A nanobody against the strand face of the iron donor protein CyaY

The surface covered by the binder in this study lay mostly across the β-strands of CyaY, an iron donor protein from Rhodospirillales. It mixed aliphatic and aromatic side chains with amides and hydroxyls, and loops bordered it. The binder was a nanobody, whose recognition loops are called CDR1, CDR2 and CDR3. Every structure and every effect on binding was computed from predicted complexes, and none was measured.

The target sequence was: MDVNEFENLAQKTLEDLFEALDEAIGDVADVDFDNGILTVELDDGRQYIINKHTPNQEIWLSSPLSGAAHYAYGEAQVWTSTRGNEALKAVLAAEFKQITSRNIDLN

The starting nanobody was: EVQLVESGGGVVQPGRSLRLSCAASGFDFDYYWMHWVRQAPGKGLEWIGNIWTPGFTNYNPSLKSLVTISRDDSTNTLYLQMNSLRAEDTAIYYCARNDGGDGNYFEGLASWGKGTLVTVSS

The predicted pose of the binder on its target:
């Protein structure tokens, strides 16, 4: 994937995630998308950071529950963990369901 | 096994700068928040700061103007740059790793190096 395709895809992915998370949990968490970085601050001060990593063409996640993870865009058109088979959106939905007790749809 | 080895300590004059290194092995270095912590003689542990991925650093507010944390993921090395050293900066300096989460919590530090002594002598 060329760098411009990656940049556009990653930006769109983060924008879509921002809009979905802000709608789903913005009343109980501070969801922010600024300067290409998506953050979710929980009411206890713990923070998610979701950012693009252009040199590797990956999306990088720092989660207060599961730690750091890297995701690459696969042939199924899904951001998939570089160390497993987990999809980025599935991990976030499961973790935010655990945190908020809400069903979260990020597709 | 997780191994963290600090180096670069020694005796230094006040006002000078010093860069400490931490060589990491036994884990995937680029997946973890890494921390620097120090302990002055007879004092408790003082958190200096942490780093994850380029551009994500947090610092103890009282030390923010004096220190810079960096990392080189190609060499699995963590760095602490200290400037304008004072006698009160005399301490054993440790690098440490969290075992989970985003790593910004001091209580989560589970793997530590043996430390390197910095003595600032006027």
């Amino acid at each position: 994937m060329d760098v411009n395709e990656f940049e556009n895809l990653a930006q769109k992915t983060l924008e879509d995630l921002f809009e979905a998370l802000d709608e789903a949990i913005g009343d109980v968490a501070d969801v922010d998308f600024d300067n290409g970085i998506l953050t979710v601050e929980l009411d206890d001060g713990r923070q998610y950071i979701i950012n693009k990593h252009t040199p590797n063409q990956e999306i990088w996640l720092s989660s207060p529950l599961s730690g750091a993870a890297h995701y690459a865009y696969g042939e199924a058109q899904v951001w998939t963990s570089t160390r497993g088979n987990e999809a980025l959106k599935a991990v976030l939905a499961a973790e935010f369901k655990q945190i908020t007790s809400r069903n979260i749809d990020l597709n | 096994e997780v191994q963290l080895v600090e180096s670069g300590g020694g005796v230094v004059q006040p006002g000078r700068s010093l860069r400490l290194s931490c060589a990491a092995s036994g884990f995937d270095f680029d997946y973890y928040w890494m921390h620097w912590v120090r302990q002055a003689p007879g004092k408790g542990l003082e958190w200096i700061g942490n780093i994850w991925t380029p551009g994500f650093t947090n610092y103890n507010p009282s030390l923010k103007s004096l220190v810079t944390i960096s990392r080189d993921d190609s060499t699995n090395t963590l760095y602490l740059q200290m400037n304008s050293l004072r006698a009160e900066d005399t301490a054993i300096y440790y690098c440490a790793r969290n075992d989970g989460g985003d790593g910004n919590y001091f209580e989560g530090l589970a793997s530590w190096g043996k430390g390197t002594l910095v003595t600032v002598s006027s």

Residues are numbered sequentially along each chain, not by an antibody scheme. Each round mutated the best nanobody so far, called the template, and only a variant that ranked better replaced it.

In round 1, Asp30Glu in CDR1 and Pro54Glu in CDR2 were together predicted to be harmful. They lengthened one acidic side chain and added another. Neither the starting nanobody nor the variant could be placed reliably on the target, so no contact explained the loss.

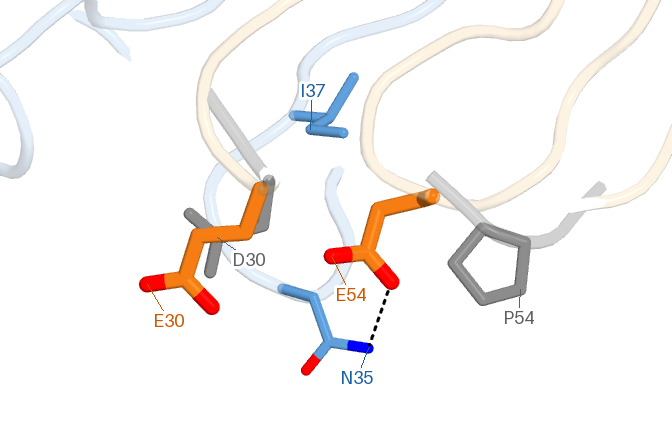
Asp30Glu and Pro54Glu near target Asn35 and Ile37, with the old binder laid onto the new pose, old side chains in gray, new ones in orange and target residues in blue. Here and below, any dashes link polar atoms that lie close in one sampled model; the text follows the consensus of the predictions, so the two can differ.

In round 2, Tyr31Val also ranked worse. It exchanged a CDR1 phenol for a small branched side chain, and the binding mode remained uncertain.

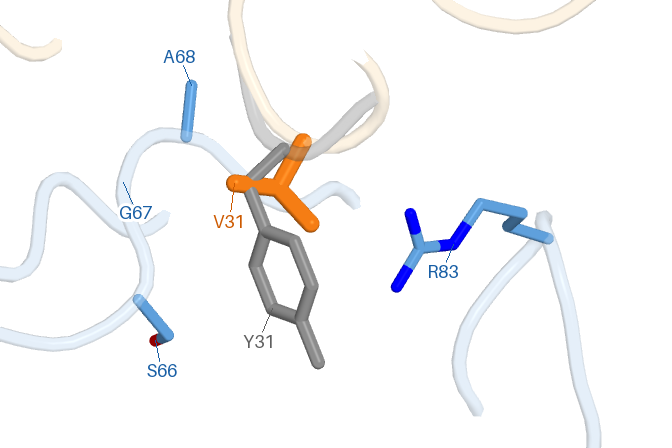
Tyr31Val near target Ser66, Gly67, Ala68 and Arg83, with the old binder laid onto the new pose.

Leu109Ile, in round 3, was predicted to be harmless but brought no gain. This exchange of isomers in CDR3 left the placement unresolved and was not kept.

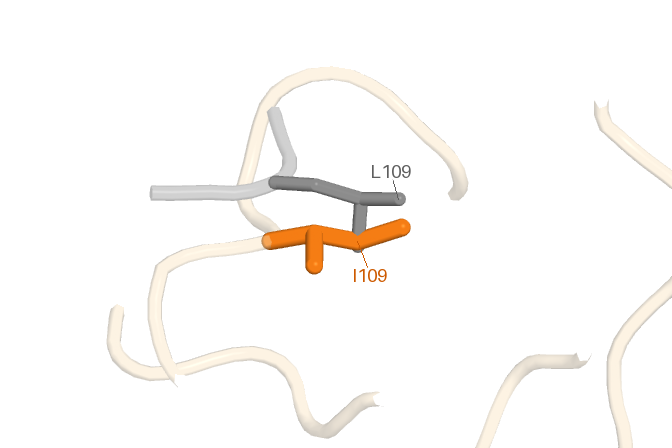
Leu109Ile, with no target residue close enough to draw.

Round 4 combined Phe56Tyr and Asp102Asn for a predicted gain, and a well-defined complex emerged. In CDR2, Tyr56 laid its ring against target Ile37, Thr39 and Ile49 and hydrogen-bonded to target Gln47, a pairing suited to a nonpolar ring with a polar tip. In CDR3, the now uncharged Asn102 only grazed target Pro64. Their contributions could not be separated, and both entered the template.

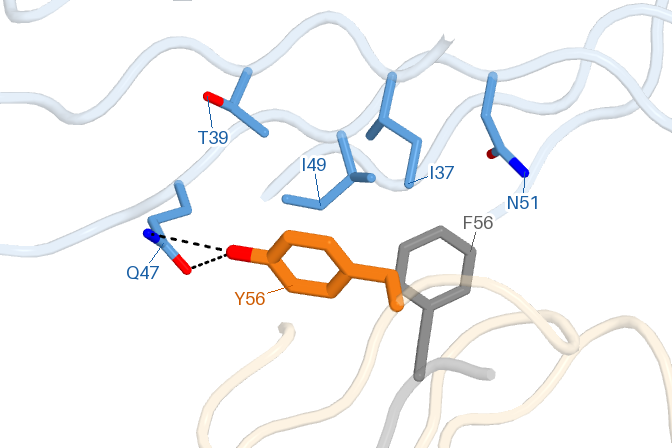
Phe56Tyr with target Ile37, Thr39, Gln47, Ile49 and Asn51.

In round 5, Asp30His with Gly55Trp came out far behind in the prediction. Binder Asp30 had rested against target Trp60, while Gly55 in CDR2 had no lasting contact. The variant had no dependable pose, perhaps because the packing was disturbed or because the loop could not accept an indole in place of glycine.

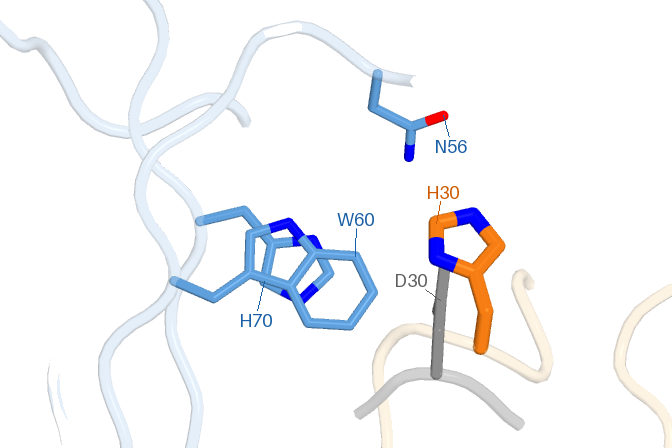
Asp30His with target Asn56, Trp60 and His70.

Predicted affinity fell in round 6 with Tyr31Met and Gly100Ile. Binder Tyr31 had packed against target Ala68, His70 and Arg83 and hydrogen-bonded to the histidine and arginine, whereas Gly100 in CDR3 had no steady partner. Methionine offers neither ring nor hydroxyl, which may explain why the placement became uncertain, although the isoleucine could have contributed.

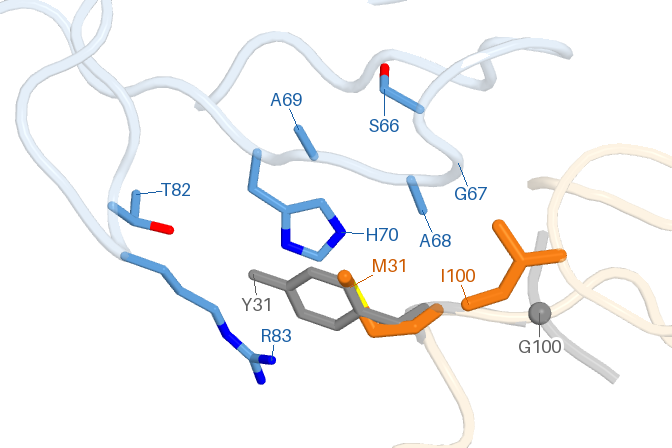
Tyr31Met and Gly100Ile with target Gly67, Ala68, His70, Thr82 and Arg83.

Round 7 paired Pro54Asp with Asn102Asp and gave a large predicted loss. Binder Pro54 had made no persistent contact and Asn102 had only brushed target Pro64, so the contacts did little to explain why the defined pose disappeared. Added negative charge or a looser CDR2 were possible causes.

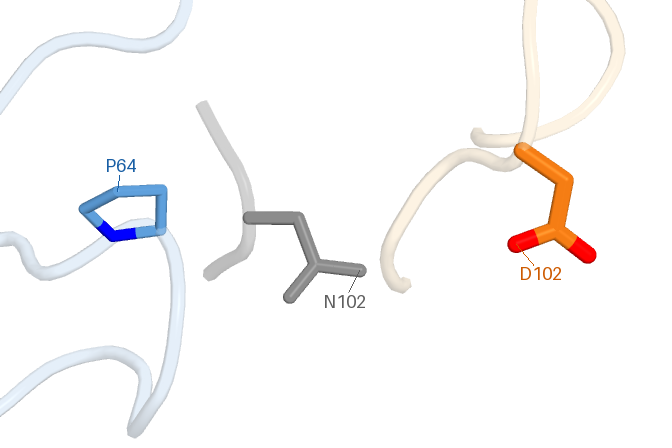
Asn102Asp near target Pro64, with the variant laid onto the earlier design's pose.

Leu109Ile returned in round 8 and left the ranking about level. Neither isomer engaged the target, and the template kept leucine.

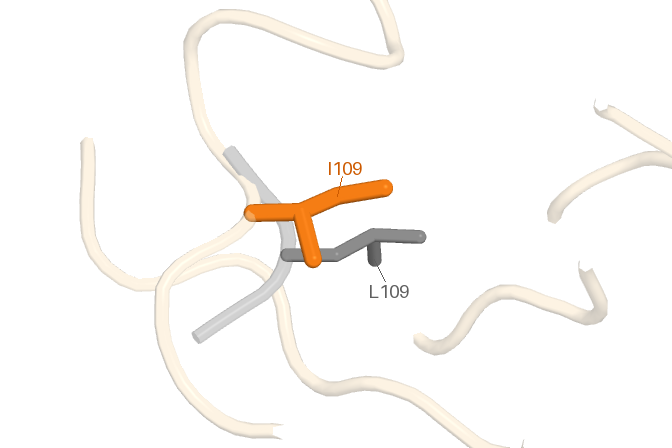
Leu109Ile, with no target residue within drawing range.

In round 9, Trp52Ala was predicted to be very harmful. This CDR2 tryptophan had lain against target Ile49, Trp60, Ser62 and Ala68 and hydrogen-bonded to target Asn51. A methyl group can neither span those strands nor donate a hydrogen bond. The variant could not be docked with confidence, suggesting that the indole anchored the interface.

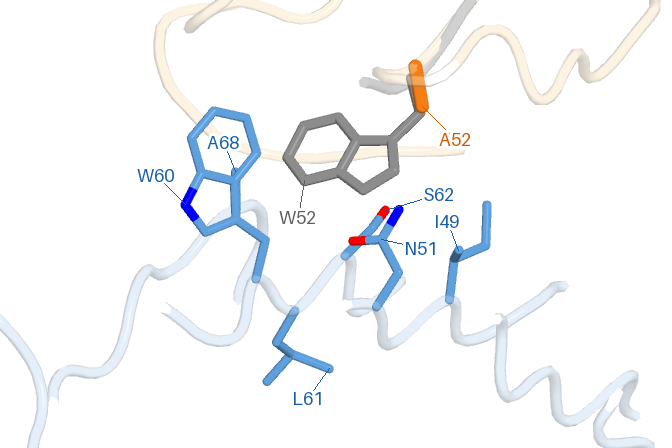
Trp52Ala with target Ile49, Asn51, Trp60, Ser62 and Ala68.

Thr53Tyr and Gly101Ser ranked far worse in round 10. Thr53 in CDR2 had packed against target Trp60, and Gly101 in CDR3 had skimmed target Ser62, Ser63, Gly67 and Ala68. Both replacements added bulk near the surface, so crowding at either could have caused the loss of a reliable pose.

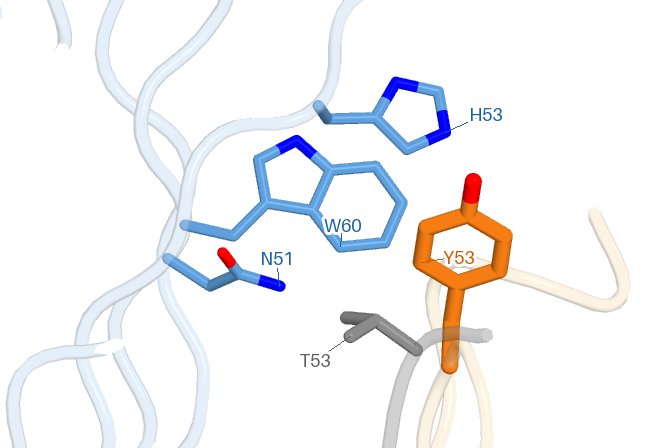
Thr53Tyr with target Asn51, His53 and Trp60.

In round 11, Asn58Arg with Leu109Ile came out ahead in the prediction. Asn58 in CDR2 had lacked a steady partner, but the longer arginine reached target Gln47 with a hydrogen bond, and binder Asn102 gained one to target Ser62. Ile109 remained off the interface and had been neutral alone, so the arginine probably supplied the gain. Both mutations were carried forward.

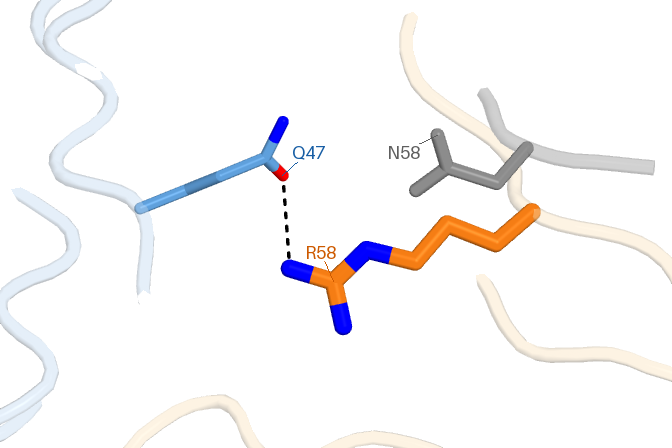
Asn58Arg with target Gln47.

Round 12 brought Trp52Phe and Asn102Trp, and a predicted loss. Binder Phe52 kept much of the packing but lacked the hydrogen bond to target Asn51. Binder Trp102 found no steady contact, whereas the asparagine had bonded to the target's Gln47 backbone and Ser62 and rested on its Pro64. A new hydrogen bond from binder Thr53 to target Asn51 and packing of binder Pro54 on target His53 evidently did not compensate.

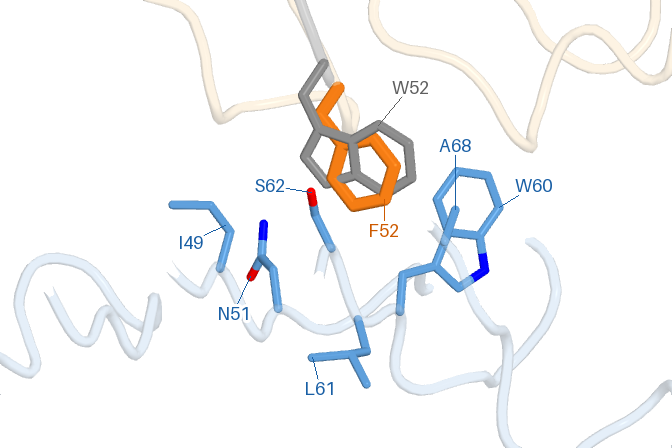
Trp52Phe with target Asn51, Trp60, Leu61, Ser62 and Ala68.

With the reversions Tyr56Phe and Asn102Asp in round 13, predicted affinity fell sharply. Phenylalanine lacked the hydroxyl for bonding to target Gln47, and aspartate lacked the amide donor of Asn102, which had engaged the target's Gln47 backbone and Ser62. The pose became uncertain even with binder Arg58 present.

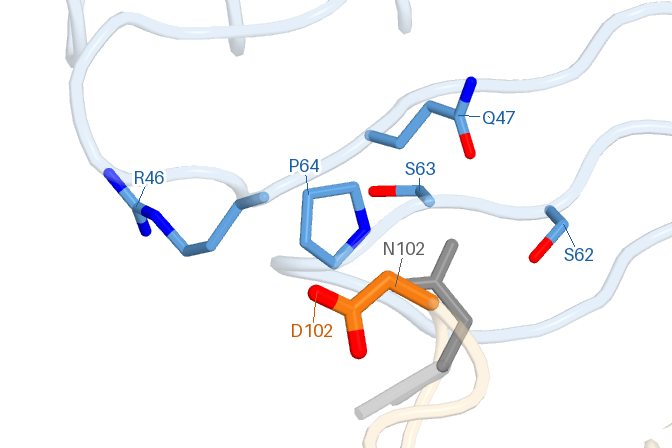
Asn102Asp with target Arg46, Gln47, Ser62, Ser63 and Pro64.

Asp30Leu and Tyr31Thr came out far behind in the prediction in round 14. The original CDR1 pair had covered target Trp60, Ala68, His70 and Arg83, with the tyrosine hydrogen-bonding to target His70, Thr82 and Arg83. Threonine was probably too short to do the same, although either mutation could have left the variant without a clear placement.

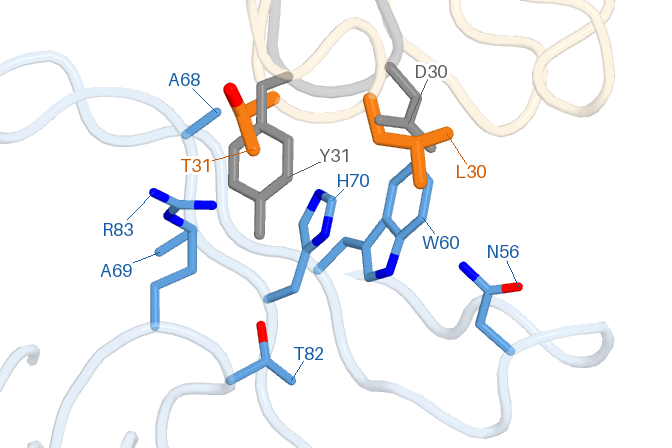
Asp30Leu and Tyr31Thr with target Trp60, Ala68, His70, Thr82 and Arg83.

In round 15, Ala110Asp gave a large predicted gain and joined the template. Neither residue at this CDR3 position made steady contact with the target, so the contacts did not explain the result. An indirect effect on loop shape or overall charge was possible.

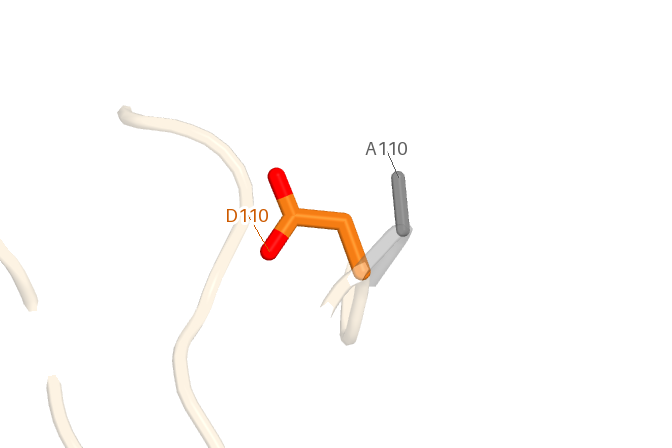
Ala110Asp, with no target residue near enough to show.

Arg58Ala with Gly100Ser ranked far worse in round 16. Alanine gave up the hydrogen bond to target Gln47, while serine only brushed target Ala68. Binder Trp52 also lost its bond to target Asn51, which binder Thr53 took up, and binder Asn102 lost its bonds to target Gln47 and Ser62. The pair thus appeared to unsettle the wider polar network.

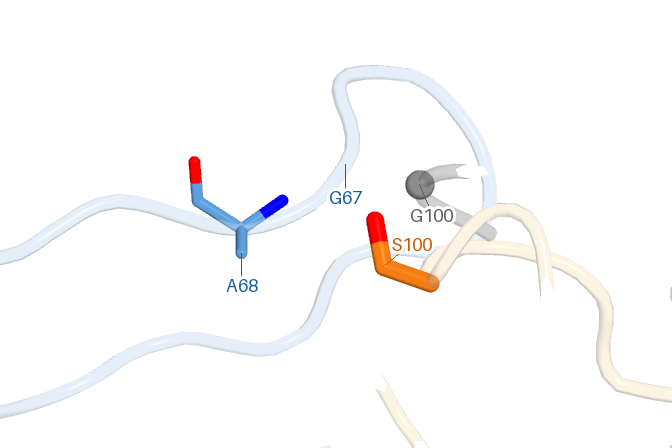
Gly100Ser with target Gly67 and Ala68.

Gly100Gln, in round 17, was predicted to be harmless but no better, and was not kept. Like glycine, glutamine lightly touched target Gly67 and Ala68, although binder Thr53 no longer packed against target Trp60. Position 100 apparently had room for a side chain, which cast more suspicion on the partner mutations in rounds 6 and 16.

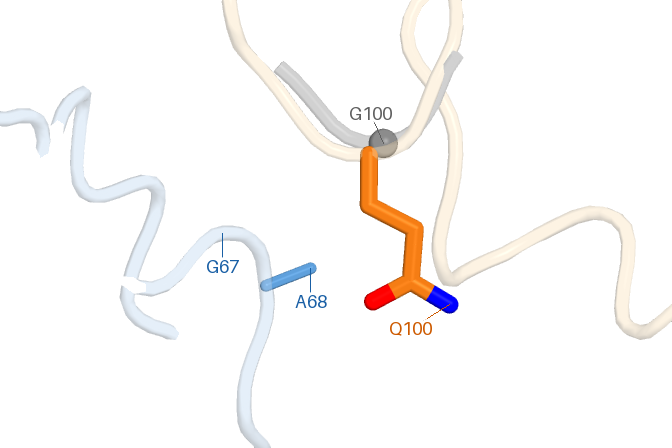
Gly100Gln with target Gly67 and Ala68.

In round 18, Arg58Gln caused a large predicted loss. The shorter, neutral side chain scarcely reached target Gln47, and binder Tyr56 lost its own hydrogen bond to that residue. Arginine may therefore have both bonded to the target amide and held it in place for the tyrosine.

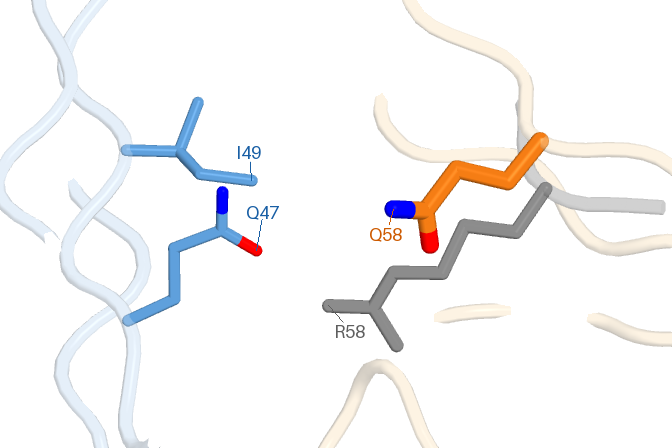
Arg58Gln with target Gln47 and Ile49.

Round 19 combined Tyr31Trp and Tyr56Asn, which were predicted to be very harmful. Binder Trp31 packed against target Ala68, Ala69, His70 and Arg83 but lacked the tyrosine's hydrogen bonds to target Thr82 and Arg83. Binder Asn56 held on to target Ile49 but lost the target's Ile37, Thr39 and Gln47. Hydrogen bonds from the binder's Asp30 backbone to target His70 and from its Trp52 to target Asn51 also vanished. Neither mutation could be blamed alone.

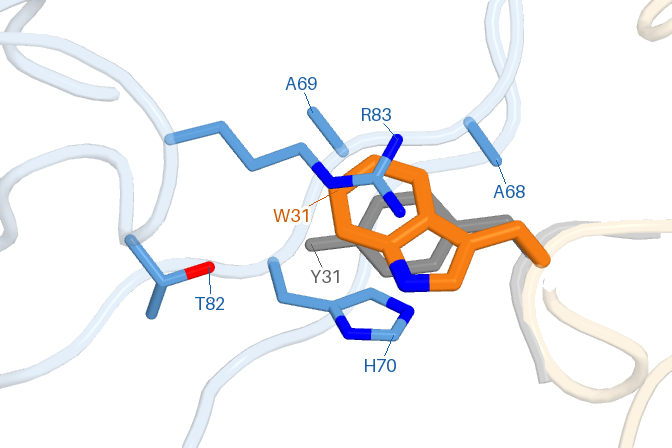
Tyr31Trp with target Ala68, Ala69, His70, Thr82 and Arg83.

The best design was the template from round 15, carrying Phe56Tyr, Asn58Arg, Asp102Asn, Leu109Ile and Ala110Asp. It ranked far better than the start, and its interface was predicted with confidence.

Its sequence was: EVQLVESGGGVVQPGRSLRLSCAASGFDFDYYWMHWVRQAPGKGLEWIGNIWTPGYTRYNPSLKSLVTISRDDSTNTLYLQMNSLRAEDTAIYYCARNDGGNGNYFEGIDSWGKGTLVTVSS

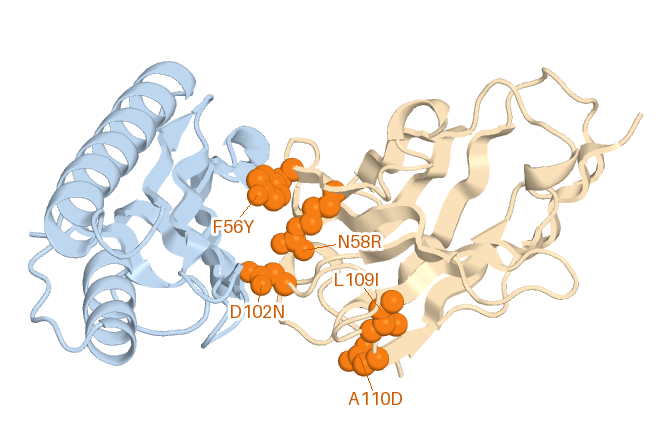
The final complex, with the target in pale blue, the binder in pale orange and side chains that differ from the start as orange spheres.

Against this target, the predictions favored aromatic side chains that could also form hydrogen bonds. Binder Trp52 covered target Trp60, Leu61, Ser62 and Ala68 while bonding to target Asn51. Binder Tyr56 covered target Ile37, Thr39 and Ile49 while bonding to target Gln47, and binder Tyr31 lay against target Ala68 and His70 while bonding to target Thr82 and Arg83.

Around these rings, the favored binder had a long donor, Arg58, for target Gln47 and a compact neutral amide, Asn102, for the target's Gln47 backbone and Ser62. Its Asp110 was strongly favored without any steady contact. Other contacts were never tested in isolation: binder Asp28 formed a salt bridge with target Arg83, binder Trp33 met target Ile49 and Ser62, and binder Asp30 and Thr53 packed against target Trp60.

The predictions argued most directly against shrinking binder positions 31, 52 or 58. Replacing Asp30 or Tyr56, enlarging positions 53 or 55, and placing an acid at 54 or 102 also ranked worse, though only alongside other mutations. Variants that kept aromatic packing but gave up hydrogen bonds still fell behind, which suggested that this surface needed both.